What a nanobody needs to hold a patch of dihydroneopterin aldolase

The binder covers a patch of helices and neighbouring loops on dihydroneopterin aldolase from Rhodospirillales. The patch is mixed: greasy side chains sit among acidic, basic and polar ones, so a good partner has to answer several kinds of chemistry at once. The binder is a nanobody, a single antibody domain that reaches its target through three loops, CDR1, CDR2 and CDR3. The structures and effects described here are all computed: likely, but untested, predictions from a structural model.

The target sequence is: MTSEKSAISGSQLTEQKLIVRDLTLSCNIGLTEEERLRPQRLKVNLELTLTPLPVLNDEIDETINYGILVKKVRNVCLQTKVKLLETLANDISETCFFDERIKAVHMRIEKLDRYPDVAGVGIEITRHRS

The starting nanobody is: EVQLVESGGGLVQPGGSLRLSCAASGFTLSDYGMSWVRQAPGKGLEWVSYIFGSRGYTNYADSVKGRFTISRDNSKNTLYLQMNSLRAEDTASYYCARNLGYQNKYSVWGQGTLVTVSS

Co-folded model of the target and the binder:
């Protein structure tokens, strides 16, 4: 158990988040089957709290691949047939725990087209890995 | 102890169908992403299909999309791969694997079951 600090200038990485801002998705959700046949625009904002991991060798496995994250979120939206935005948000947050280094997910998801006089209506949740 | 045990492999004619099973023990299948991965004789590993989440969202390799269906039965803690319209190039050992969720990394592997598609 030996600490070697010579390669790092004495500062320590203590908090790290991965941010996905304003991801716009077309999802087939709604209370009726007819609503689910017509895509609705959703705006998704994610903040993932990570185990702080030093990047020492410039290798992708030293960090979270945000391309994989975004593809997984899109895949949930493409396949979903759920009725409620709350259910979709839970499913998206489950997929965000795809890497064990992700400790928490903070997410806002908003319907953009539900009401002509409302810019967005949605939910905001935070989930921690048990 | 954590185990995955595949079954259902065998010899089948081109155009035929086969259903593979993977019994899981020591963990709850629906808590993890699960994959089918195959290895043709003398070749490397090829990811085939993936299922994850409480609702069972799925994804498929382009080479099998429309022909293969991944599913699970949570009451039996068992993963399935329904393979239809089989082709000679589908000949491989098929493995069920528990995903680590990063770049198709896997924490648990089954022993594999051989599928041979031949006239």
């Amino acid at each position: 158990m030996t600490s070697e600090k010579s390669a790092i200038s004495g500062s320590q990485l203590t908090e790290q988040k991965l941010i996905v801002r304003d991801l716009t998705l077309s999802c087939n959700i709604g209370l009726t089957e007819e609503e689910r046949l017509r895509p609705q625009r959703l705006k998704v904002n994610l903040e993932l709290t990570l185990t702080p991991l030093p990047v020492l060798n410039d290798e992708i496995d030293e960090t979270i691949n945000y391309g994989i994250l975004v593809k997984k979120v899109r895949n949930v939206c493409l396949q979903t047939k759920v009725k409620l935005l709350e259910t979709l948000a839970n499913d998206i947050s489950e997929t965000c725990f795809f890497d064990e280094r992700i400790k928490a997910v903070h997410m806002r998801i908003e319907k953009l087209d539900r009401y002509p006089d409302v810019a967005g209506v949605g939910i905001e949740i935070t989930r921690h890995r048990s | 102890e954590v185990q995955l045990v595949e079954s259902g492999g065998g010899l089948v004619q081109p155009g035929g169908s086969l259903r593979l099973s993977c019994a899981a023990s020591g963990f709850t299948l629906s808590d993890y992403g699960m994959s089918w991965v195959r290895q043709a004789p003398g070749k490397g590993l090829e990811w085939v299909s993936y299922i994850f989440g409480s609702r069972g969202y799925t994804n498929y390799a382009d080479s099998v999309k429309g022909r293969f269906t991944i599913s699970r039965d949570n009451s039996k803690n068992t993963l399935y791969l329904q393979m239809n319209s089989l082709r000679a190039e589908d000949t491989a050992s098929y493995y069920c694997a528990r995903n680590l969720g990063y770049q198709n990394k896997y924490s648990v592997w089954g022993q594999g079951t051989l599928v041979t598609v031949s006239s």

Residues are numbered sequentially along each chain, not by an antibody scheme. On the target, I68, L69, V76 and F98 offer greasy surface, D61, D91, E94 and D99 carry negative charge, and K71, K72 and R101 carry positive charge. In the starting model, most of the binder's contacts come from CDR2, with Y102 and Q103 of CDR3 adding more. The starting design is the first current lead, and each mutant is compared with the lead of its moment.

How does R55G, in CDR2, affect this binder compared with the current lead? It is predicted to underperform it, so the lead stays. In the lead, the binder's R55 forms a salt bridge with the target's D91 and also lies against V82. In the mutant, the model finds no clear placement for G55. Glycine has no side chain to carry a charge, which probably explains the loss.

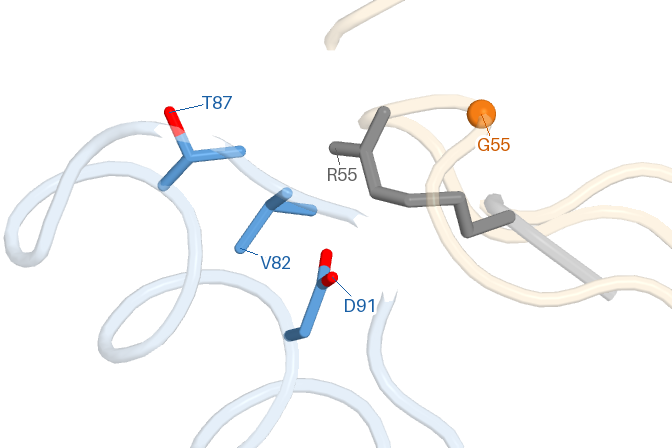
Close-up of R55G, with the old side chain in gray, the new one in orange and the target's V82, T87 and D91 in blue. Here and below, any dashes link polar atoms that lie close in one sampled model; the text follows the consensus of the predictions, so the two can differ.

Does G33I, in CDR1, reduce the binder's affinity for the target? No, the predicted affinity rises, and by a large margin, so this mutant becomes the current lead. G33 has no steady contact with the target, while I33 rests against the target's K72 and F98. A larger, greasy side chain suits F98, which is a likely part of the gain. The whole pose also shifts: the binder's Y50 and F52 now reach K72, and Y50 hydrogen-bonds to N75. In exchange, Y57 loses a hydrogen bond to T80 and T58 loses its side-chain bond to Q79.

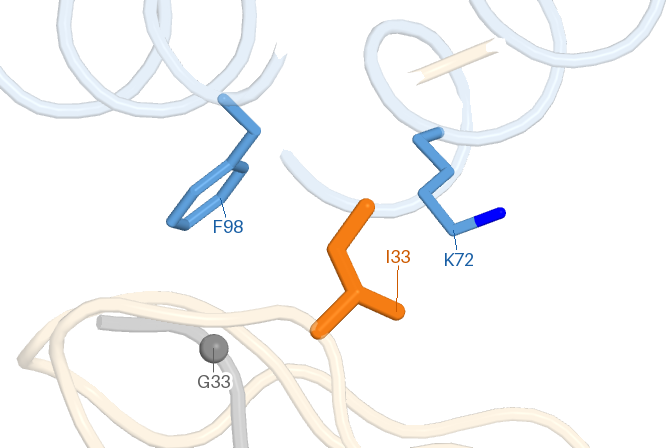
Close-up of G33I, with the target's K72 and F98.

Is the pair S54R in CDR2 and Y102Q in CDR3 a neutral change as far as binding goes? No, it is predicted to be detrimental, and the lead is kept. The binder's S54 hydrogen-bonds to the target's E94 through both backbone and side chain, whereas R54 only grazes E94, despite its opposite charge. Y102 lies against I68, L69, K72 and D99 and hydrogen-bonds with N65, T95 and D99. Q102 keeps a smaller set, touching N65 and F98 and bonding to the backbone of T63. Glutamine lacks tyrosine's aromatic ring, which may matter here, but the two substitutions came together and their shares cannot be separated.

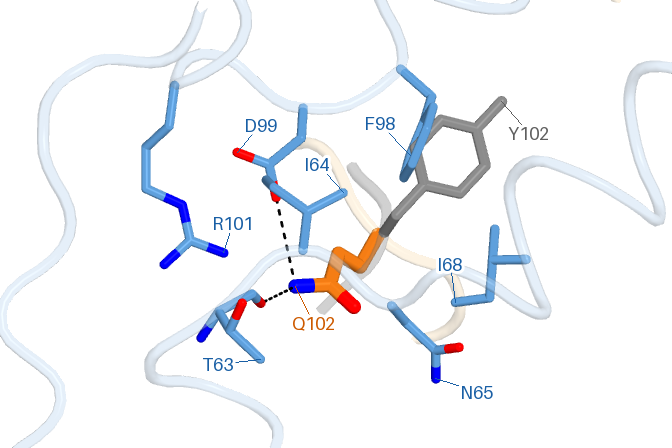
Close-up of Y102Q, with the target's T63, I64, N65, I68, F98, D99 and R101.

What consequence does the pair S54H and Q103K, in CDR2 and CDR3, have for the binding of the binder to the target? Binding is expected to become much weaker, and the lead does not change. S54 again starts with its hydrogen bonds to the target's E94, and Q103 starts against R101. Neither H54 nor K103 settles into a clear position in the model. Lysine would bring positive charge towards the positively charged R101, a plausible source of trouble, though the result belongs to the pair.

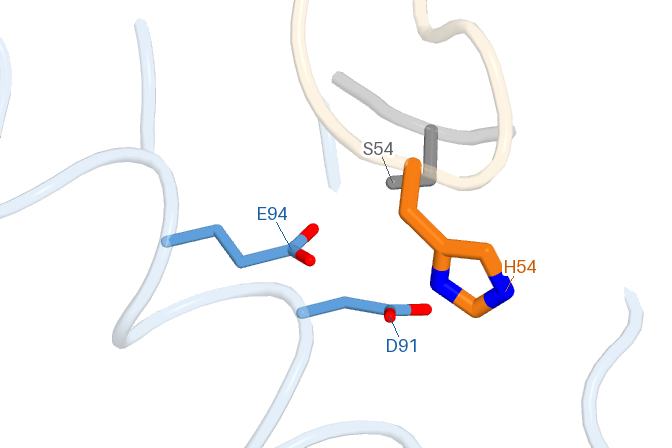
Close-up of S54H, with the target's D91 and E94.

True or false: compared with the current lead, T58Y in CDR2 changes binding to the target very little? False; binding is predicted to improve, and this mutant takes over as the lead. The backbone of binder residue 58 hydrogen-bonds to the target's Q79 before and after. What Y58 adds is a side chain that lies against Q79, and its greater size probably helps. Elsewhere, the binder's Y102 gains contact with F98.

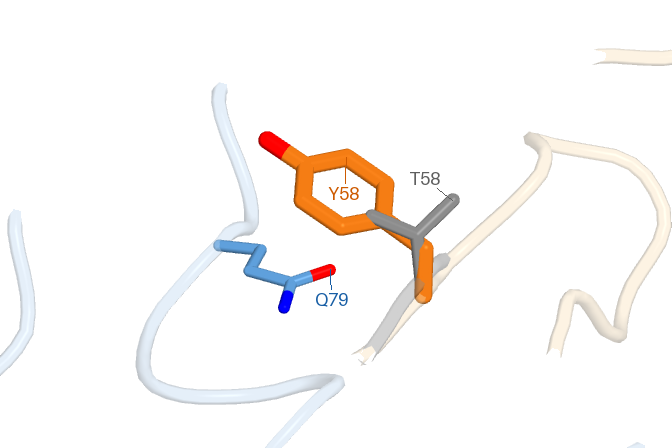
Close-up of T58Y, with the target's Q79.

How does F52L, in CDR2, affect the binder compared with the current lead? It is predicted to perform about equally well, so the lead stays as it is. The binder's F52 lies against the target's K72, N75, V76, T95 and F98. The smaller L52 lets go of N75 and V76 but keeps the other three. Both side chains are greasy, which may be why the swap is tolerated. Y57 also regains a hydrogen bond to T80, while Y102 loses its contact with F98.

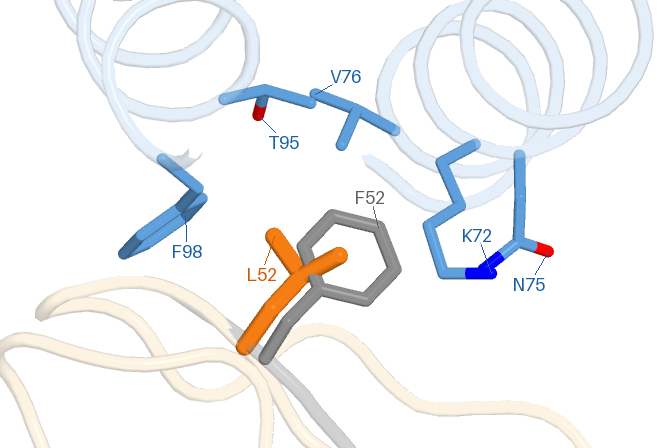
Close-up of F52L, with the target's K72, N75, V76, T95 and F98.

Does F52L combined with N99E, in CDR3, reduce the binder's affinity for the target? No, the pair is predicted to raise it, and this mutant becomes the current lead. L52 keeps its contacts with the target's K72 and F98. N99 has no steady contact, but E99 forms a salt bridge with K72, a match of opposite charges. Since F52L alone makes little difference, N99E probably supplies most of the gain, at least alongside L52.

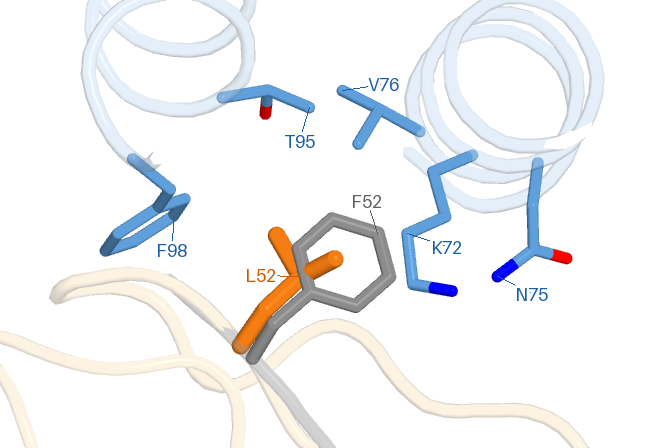
Close-up of F52L as it appears together with N99E, with the target's K72, N75, V76, T95 and F98.

Is Q103T, in CDR3, a neutral change as far as binding goes? Yes, it is predicted to be about neutral, and the lead is kept. The binder's Q103 lies against the target's D61 and R101, while the shorter T103 only skims D61, D99 and R101. Y102 also loses its contact with T95. On this evidence, the contacts made by Q103 count for little.

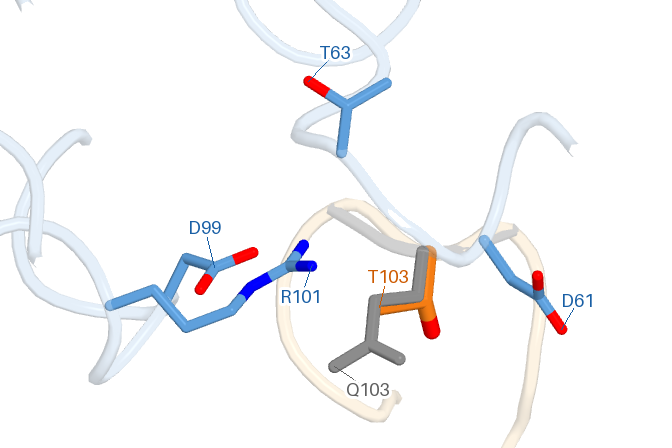
Close-up of Q103T, with the target's D61, T63, D99 and R101.

What consequence does the pair I33S and Y58N, in CDR1 and CDR2, have for the binding of the binder to the target? Binding is modelled as much weaker, so the lead remains. S33 trades the greasy contact with the target's K72 and F98 for a hydrogen bond to K72. N58 keeps the backbone hydrogen bonds to N75 and Q79 but loses the side-chain contact with Q79. L52 also leaves F98, and Y102 gives up its contacts with N65 and L69. Serine is small and polar, a poor substitute for isoleucine beside F98, but the pair does not show how much each substitution costs.

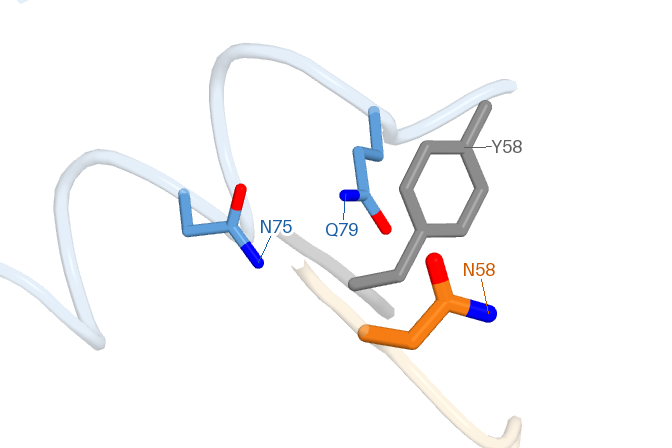
Close-up of Y58N, with the target's N75 and Q79.

True or false: compared with the current lead, Y58T in CDR2 together with N104G in CDR3 changes binding to the target very little? True, according to the prediction, and the lead stays. T58 keeps the backbone hydrogen bonds to the target's N75 and Q79, though the tyrosine side chain's contact with Q79 is gone. G104 only brushes I68, where N104 rests against it, and Y102 loses T95. This tempers the earlier result at position 58: going from threonine to tyrosine helped in one lead, yet going back, with N104G alongside, shows no clear cost in a later one. The contacts do not explain why.

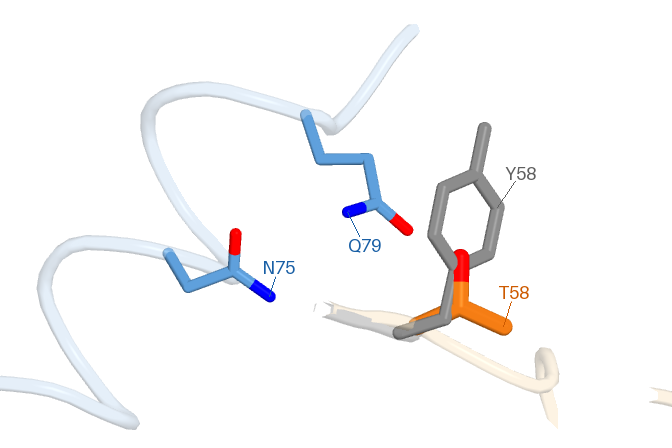
Close-up of Y58T, with the target's N75 and Q79.

How does D31N, in CDR1, affect the binder compared with the current lead? It is expected to match it, so nothing is carried forward. Both D31 and N31 merely skim the target's F98. Removing the negative charge changes little, probably because the side chain has so little contact to lose. Y102 no longer touches T95, without a visible penalty.

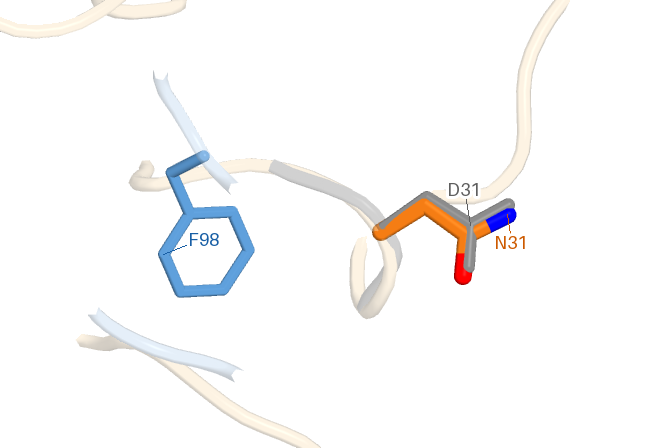
Close-up of D31N, with the target's F98.

Does R55Q, in CDR2, reduce the binder's affinity for the target? Yes, the predicted reduction is large, and the lead is unchanged. R55 still forms its salt bridge with the target's D91 and lies against V82. Q55 has no clear placement in the model. Glutamine is polar but uncharged, so it cannot replace the salt bridge, which is the likely reason for the loss.

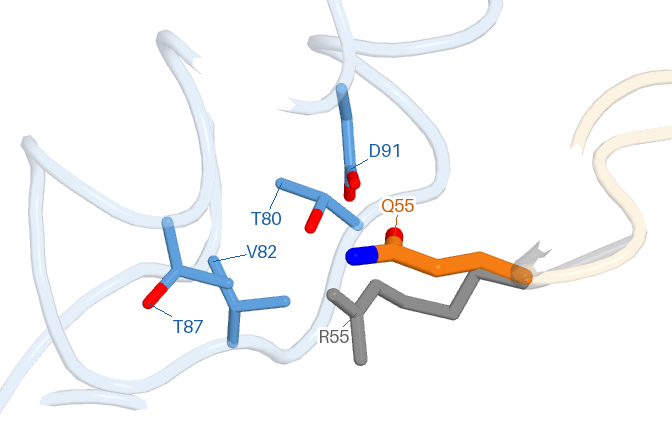
Close-up of R55Q, with the variant laid onto the earlier design's pose and the target's T80, V82, T87 and D91.

Is D31L, in CDR1, a neutral change as far as binding goes? Yes, it is predicted to be roughly neutral, and the lead stays in place. L31, like D31, makes only slight contact with the target's F98. A greasy side chain might be expected to favour F98, but in the model it comes no closer to a firm contact. Y102 again loses T95.

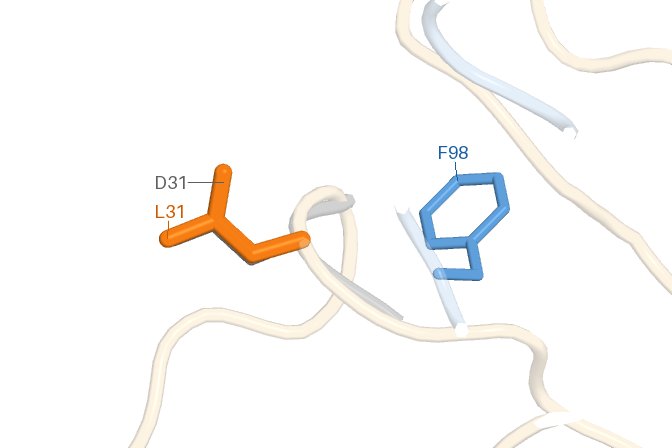
Close-up of D31L, with the target's F98.

What consequence does G53E, in CDR2, have for the binding of the binder to the target? Binding is predicted to become much weaker, so the lead is kept. G53 sits lightly beside the target's E94 and F98, and the model gives E53 no clear position. Glutamate would place a second negative charge near E94, and repulsion between the two is a reasonable explanation.

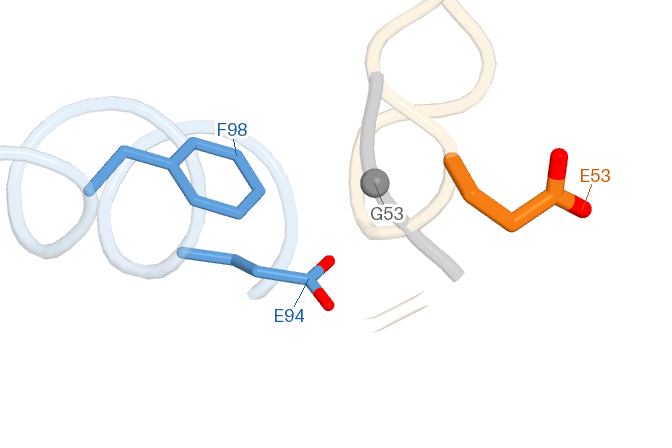
Close-up of G53E, with the variant laid onto the earlier design's pose and the target's E94 and F98.

True or false: compared with the current lead, G101A in CDR3 changes binding to the target very little? True, as far as the model can tell, and the lead does not change. G101 lightly touches the target's F98 and D99, while A101 rests properly against F98. Meanwhile, Y102 loses its backbone hydrogen bond to D99. The small gain and the small loss may offset each other.

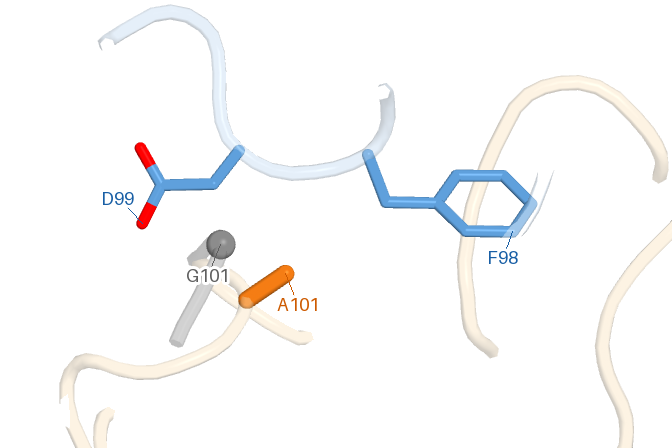
Close-up of G101A, with the target's F98 and D99.

The best design overall is therefore the one carrying G33I, T58Y, F52L and N99E, predicted to bind far better than the starting nanobody. Its sequence is: EVQLVESGGGLVQPGGSLRLSCAASGFTLSDYIMSWVRQAPGKGLEWVSYILGSRGYYNYADSVKGRFTISRDNSKNTLYLQMNSLRAEDTASYYCARELGYQNKYSVWGQGTLVTVSS

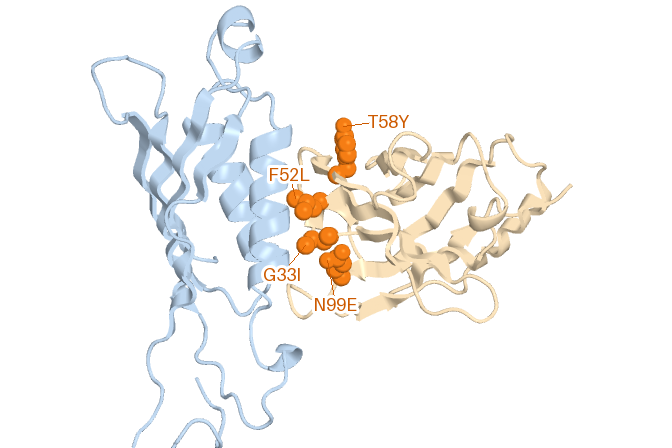
The whole final complex, with the target in pale blue, the binder in pale orange and the side chains that differ from the start shown as orange spheres.

What does this target want from a binder? The predictions favor a positive charge at position 55, facing the target's D91: both uncharged replacements, glycine and glutamine, lose. They favor a sizeable greasy side chain at position 33, against K72 and F98; isoleucine gains clearly over glycine, while serine appears only in a losing pair. Position 52 accepts either phenylalanine or leucine over the same area. A negative charge at position 99 suits K72, though it is tested only alongside L52.

Other lessons are softer. S54 bonds well to E94, and both mutants that replace it lose, but each carries a second substitution. The same caution applies to Y102, whose broad contacts make it worth keeping. Tyrosine at position 58 helps in one setting and seems dispensable in another. Positions 31 and 101 tolerate the changes tried, and 103 tolerates threonine. The clearest things to avoid are losing the charge at position 55 and putting a negative one at position 53, close to E94.